# Editing a helical minibinder against a BamD-like domain

The starting design was a 64-residue minibinder whose two helices lay against a largely helical surface, with the second helix making most of the contacts. Its target was an outer membrane lipoprotein BamD-like domain-containing protein from the PVC group.

Target sequence: MAQCHEEAGDFDQALEEYVAMAAIHPDSPLIPKVMIRINEYYYLKENYPVAARVSGKFIERFPEHELASRMAFRWGQCYYKQEAFDDAAARFEDFAKRYPDDPLCAEALFWAGESFRMDKDVPMAFRYYNRCRWDYPESEAAKYARGRLALPEMLAQFEREADLDDE

Starting design: MSEEEEKRERRRRLIRRIVALLKEIERLLVQLAKEKDEKKQEQIVDTILKVIDKIFDTAAKVAQ

The binder's Val45, Ile48, Ile52 and Ile55 covered a nonpolar strip that included target Ile31, Met35, Ile38 and Val50. Alongside, binder Asp46 and Asp53 formed salt bridges with a basic row: target Arg53, Lys57 and Arg61.

Every structure and every effect on binding here was computed by a predictive model, not measured. Each candidate was compared with its parent, the best design up to that point.

## L22Y+L49M

L22Y+L49M gave a predicted loss. Binder Leu22 had rested on target Ile31, and Leu49 on target Arg53 and Lys57. The candidate could not be placed reliably, so the cost could not be traced to either the bulkier tyrosine or the more flexible methionine.

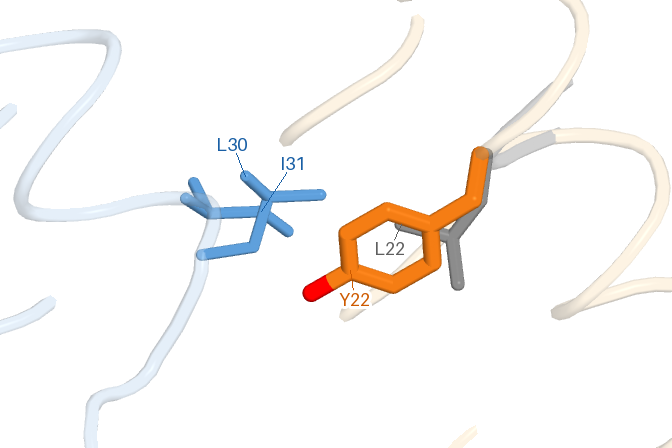
L22Y laid onto the parent's pose, with the old side chain gray, the new one orange, and target Leu30 and Ile31 blue. In every panel, a dashed line is a polar contact in that particular model; the text goes by what most predictions agree on, which may be fewer bonds.

## A33N+D53Q

For A33N+D53Q, the predicted effect was strongly negative. Binder Ala33 had no lasting contact, whereas Asp53 had bridged target Lys57 and Arg61. Neutral glutamine cannot form those salt bridges, which made it the likelier culprit, though no dependable pose emerged.

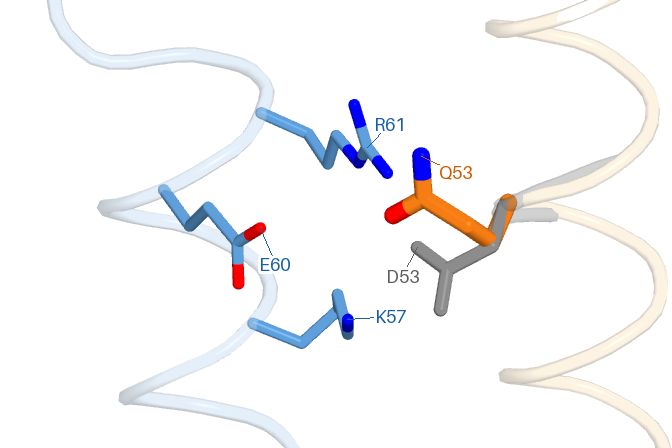
D53Q overlaid on the parent's pose, beside target Lys57, Glu60 and Arg61.

## E42V

E42V produced a predicted loss. Valine kept the contact with target Val50 but gave up glutamate's hydrogen bond to target Asn47. Contacts from other binder residues to target Tyr42 and Ile31 also disappeared, suggesting a wider loosening.

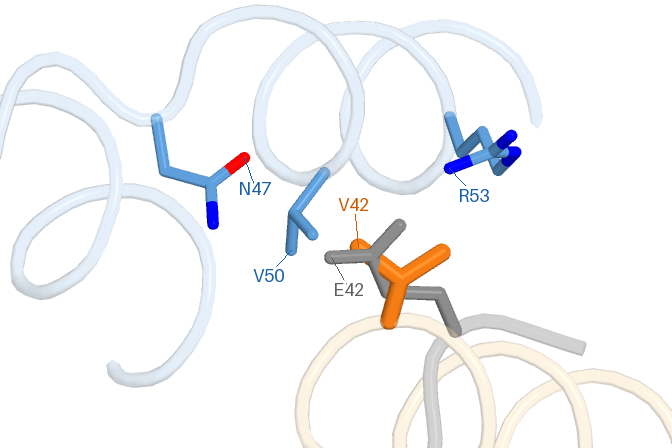
E42V with target Asn47, Val50 and Arg53.

## I55V

The predicted effect of I55V was negative. Binder Ile55 had packed against target Ile31, while valine, one carbon smaller, only grazed target Ile24 and Ile31. That extra reach apparently mattered.

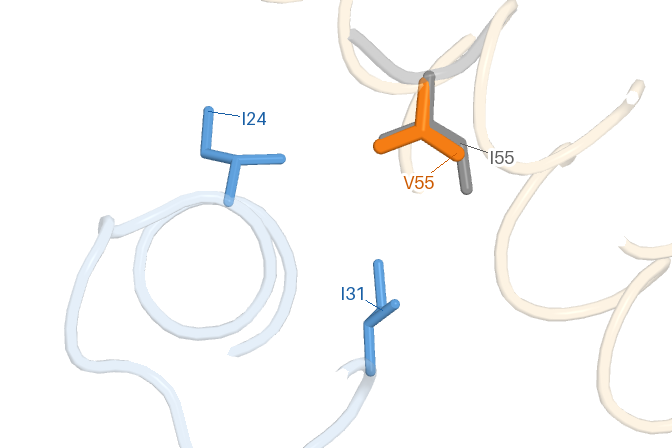
I55V near target Ile24 and Ile31, with the parent laid onto the new pose.

## V19K

V19K brought a predicted gain and was carried forward. On the binder's first helix, Val19 had lacked a steady partner, and lysine brushed target Glu16 and Ala20. Binder Ala59 and Val62 also settled onto target Met21. Either that packing or a positive charge near the glutamate may have helped.

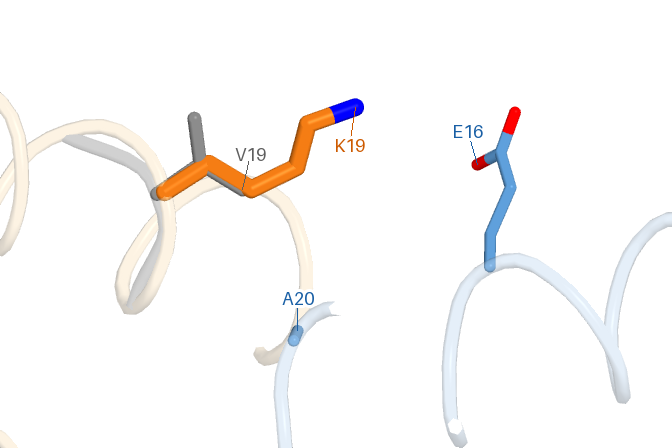
V19K near target Glu16 and Ala20, with the parent laid onto the new pose.

## A63K

A63K led to a predicted loss. Near the binder's C-terminus, alanine had made no consistent contact, and lysine merely skimmed target Met21. The contacts did not explain the result.

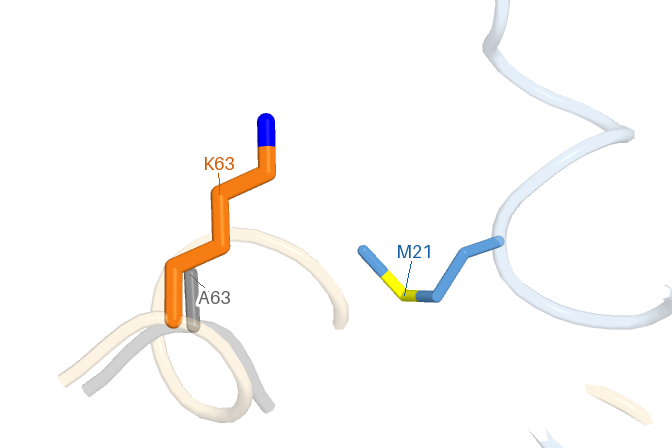
A63K beside target Met21.

## R12E+E42S

Together, R12E+E42S had a negative predicted effect. Binder position 12 grazed target Gln13 before and after its charge reversal. Ser42 hydrogen-bonded to target Arg53 but lost glutamate's contacts with target Asn47 and Val50, possibly a poor trade.

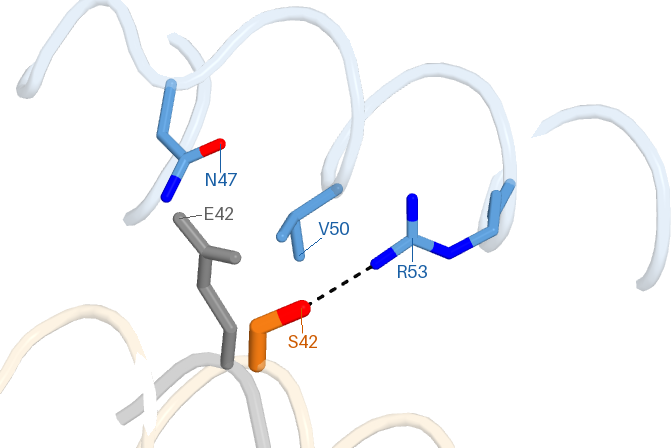
E42S with target Asn47, Val50 and Arg53.

## E42V+F56L

E42V+F56L delivered a large predicted gain, and both edits entered the parent. Binder Val42 lay against target Val50 and Arg53, while Leu56 kept phenylalanine's contacts with target Arg61 and Phe62 but left Ile24.

The whole binder shifted. Its Glu38 and Gln41 reached target Asn47, its Asp57 paired with target Arg61, and its first helix lost contacts with target Glu17 and Ala20. Recall that E42V alone had been a predicted loss on an earlier parent. The benefit here probably came from how the combination reseated the binder.

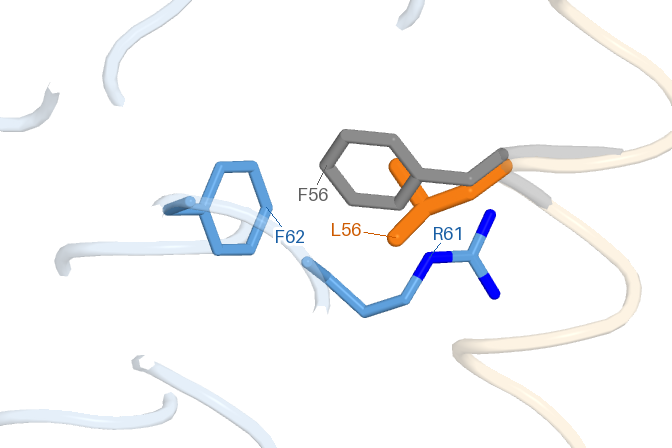
F56L near target Arg61 and Phe62, with the parent laid onto the new pose.

## K19I+L32I

K19I+L32I left predicted binding about level, so the parent stayed. Binder Ile19 packed against target Glu16 and Ala20, where lysine had made only light contact with the glutamate. Ile32 preserved leucine's packing and backbone hydrogen bond with target Tyr42. Added packing may have offset the lost charge.

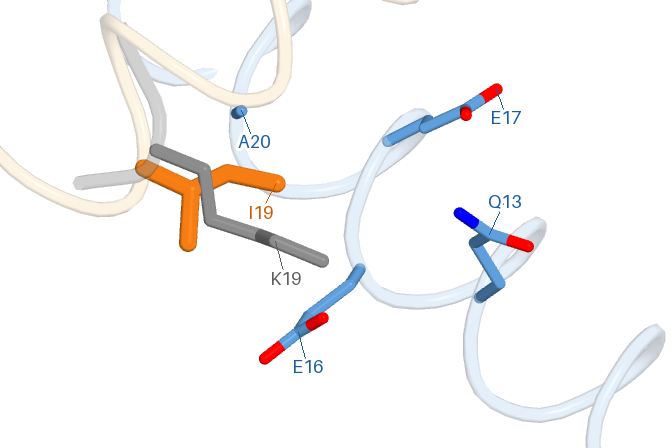
K19I with target Gln13, Glu16, Glu17 and Ala20.

## V42M

V42M was essentially neutral in the prediction and was not kept. Methionine retained valine's contacts with target Val50 and Arg53 and extended to Pro49. There seemed to be room for a longer side chain, but no reward.

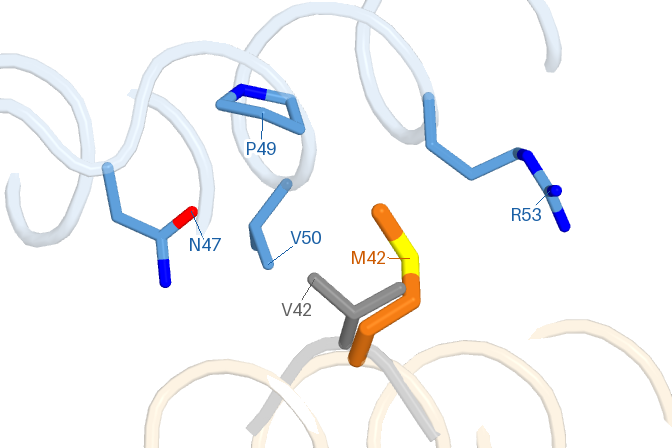
V42M with target Asn47, Pro49, Val50 and Arg53.

## L32F+I48Y

A large predicted loss followed L32F+I48Y. Binder Leu32 had leaned on target Tyr42, and Ile48 had just reached target Ile38. Either ring might have fitted badly, but with no trustworthy pose the cause remained open.

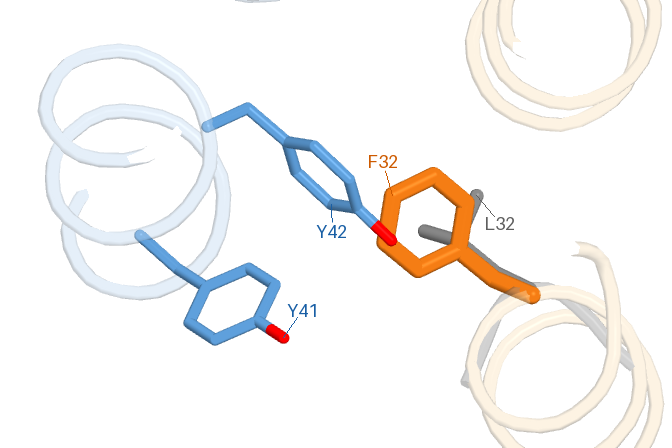
L32F overlaid on the parent's pose, beside target Tyr41 and Tyr42.

## R11Y+D53N

R11Y+D53N had a strongly negative predicted effect and left the binder's placement uncertain. Binder Arg11 had no stable contact in this parent. Asparagine is close to Asp53 in shape but uncharged, which pointed to the lost salt bridges with target Lys57 and Arg61.

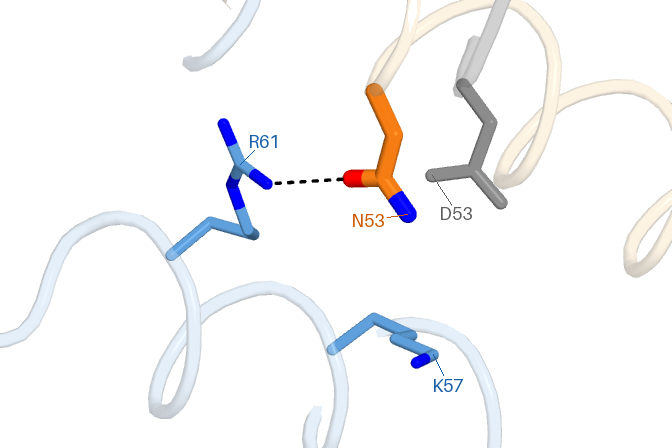
D53N with target Lys57 and Arg61.

## Q41K+I52V

With Q41K+I52V came a large predicted loss and no reliable pose. Binder Gln41 had touched target Tyr42 and hydrogen-bonded to Asn47, while binder Ile52 had covered target Ile31 and Met35. This candidate alone could not separate the added charge from the trimmed side chain.

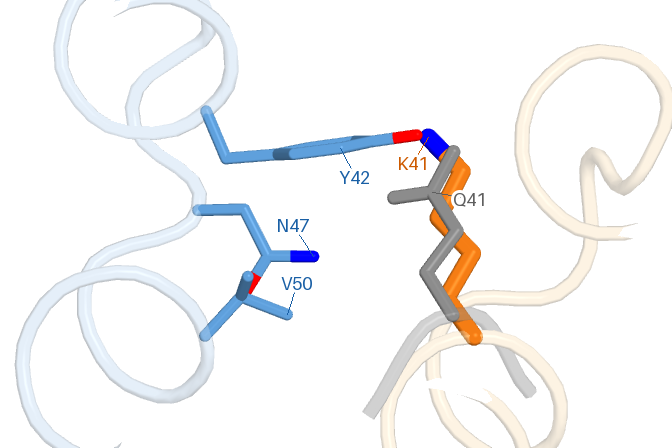
Q41K overlaid on the parent's pose, beside target Tyr42, Asn47 and Val50.

## K19R+D53V

The predicted effect of K19R+D53V was strongly negative, with no convincing pose. Arginine conserved the charge near target Glu16, whereas valine removed the acid facing target Lys57 and Arg61. Suspicion again fell on losing binder Asp53, although each replacement had come with another edit.

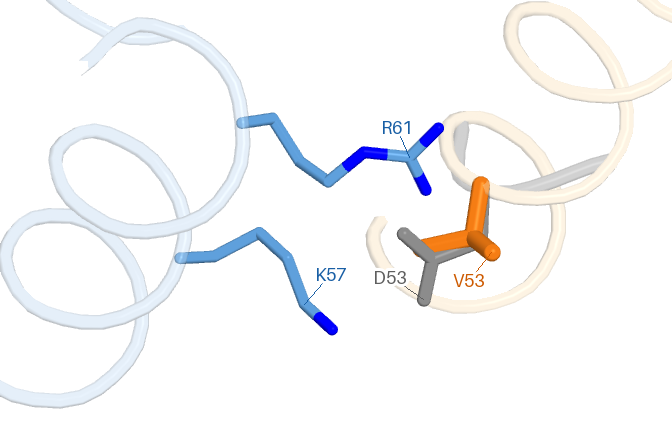
D53V overlaid on the parent's pose, beside target Lys57 and Arg61.

## E38R+L56F

E38R+L56F resulted in a predicted loss. Binder Arg38 exchanged glutamate's contacts with target Asn47 for hydrogen bonds to the backbone of target Lys45 and Glu46. Binder Phe56 touched target Ile31 as well as Arg61 and Phe62, but binder Asp57 lost its salt bridge to that arginine. The new contacts apparently did not repay the old ones.

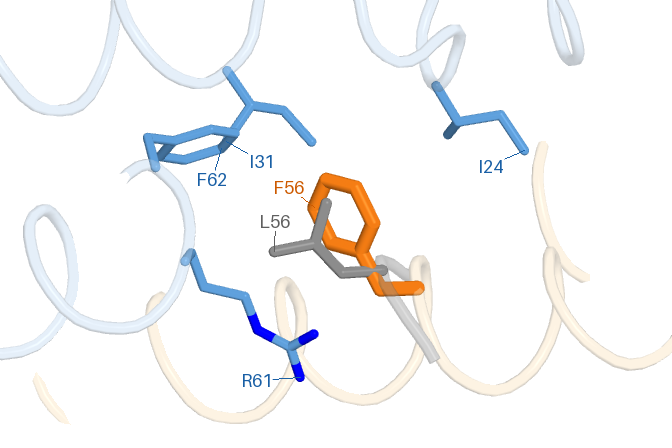
L56F with target Ile24, Ile31, Arg61 and Phe62.

## I52V

On its own, I52V made little predicted difference and was not adopted. Valine held on to target Ile31 while losing Met35. That tolerance implicated Q41K, alone or in combination, in the earlier Q41K+I52V result.

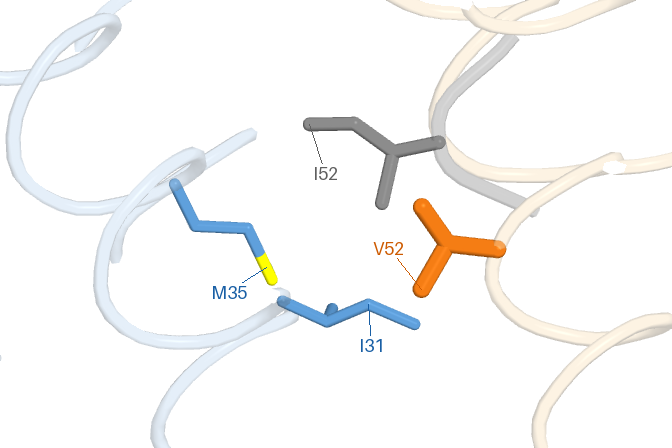
I52V with target Ile31 and Met35.

## K23E+I52V

K23E+I52V gave a predicted loss. Binder Val52 again touched only target Ile31, while Glu23 lost the salt bridge that lysine had made to target Glu16. Since I52V alone was neutral, the charge reversal was the probable cause.

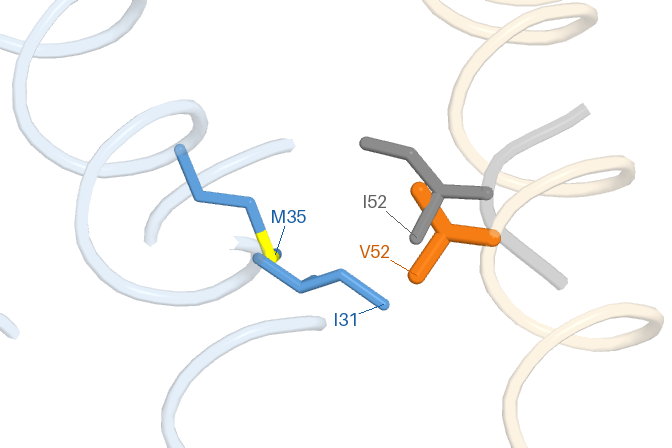
I52V in this candidate, beside target Ile31 and Met35.

## I25F+I48W

The predicted effect of I25F+I48W was positive, and this candidate became the parent. Binder Ile25 had lacked a steady contact, but phenylalanine reached target Val34. Binder Ile48 had only grazed target Ile38, but tryptophan spread across Val34, Met35 and Ile38. Although binder Gln41 lost its packing against target Tyr42, the two rings together seemed to cover the nonpolar strip more fully.

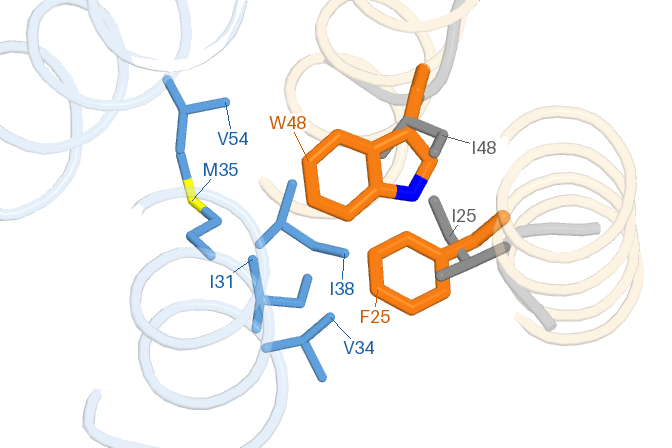
I25F+I48W with target Ile31, Val34, Met35, Ile38 and Val54.

## L29I+V45D

L29I+V45D caused a large predicted loss, and the binder could not be positioned with confidence. Its Leu29 had rested on target Ile38, and its Val45 on target Val50. Burying a charge against nonpolar surface is costly, so aspartate was the likelier problem.

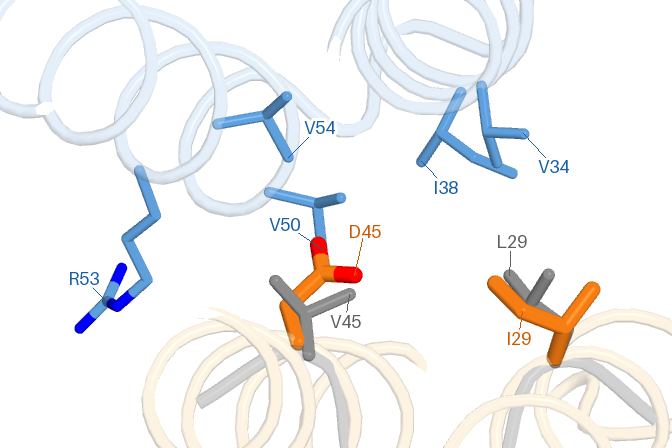
L29I+V45D overlaid on the parent's pose, beside target Val34, Ile38, Val50, Arg53 and Val54.

## V19K+I25F+E42V+I48W+F56L

The best design overall carried V19K+I25F+E42V+I48W+F56L. It showed a large predicted gain over the start, with a confidently modelled interface.

Final design: MSEEEEKRERRRRLIRRIKALLKEFERLLVQLAKEKDEKKQVQIVDTWLKVIDKILDTAAKVAQ

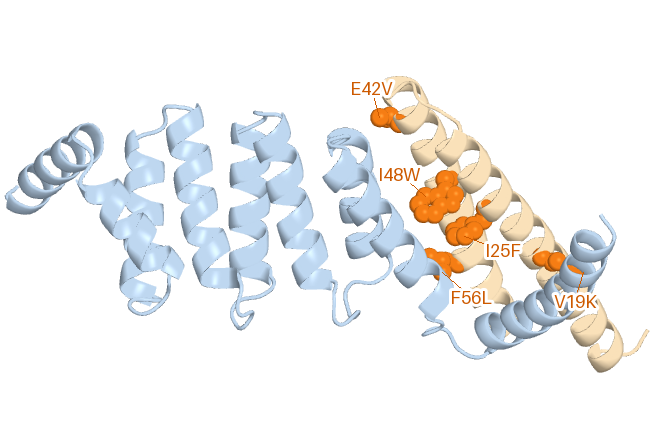
The whole final complex, with the target pale blue, the binder pale orange, and side chains that differ from the start as orange spheres.

So what did this target want? First, the predictions favored broad nonpolar coverage. Binder Phe25, Leu29, Trp48, Ile52 and Ile55 covered target Ile31, Val34, Met35 and Ile38, with the two aromatics favored as a pair. Binder Val42, Val45 and Leu49 extended the packing along target Val50 to Lys57. Leu56, favored together with Val42, met target Arg61 and Phe62.

Second, they favored complementary polar groups around that core. Binder Asp46, Asp53 and Asp57 faced target Arg53, Lys57 and Arg61. Binder Lys23 appeared useful opposite target Glu16, as did binder Glu38 and Gln41 beside target Asn47.

The binder tolerated methionine at 42 and valine at 52, but shortening Ile55 was a predicted loss. Judging from paired edits, the predictions also favored avoiding a charge at 45, lysine at 41, an acid at 23 and, most consistently, the removal of the negative charge at 53.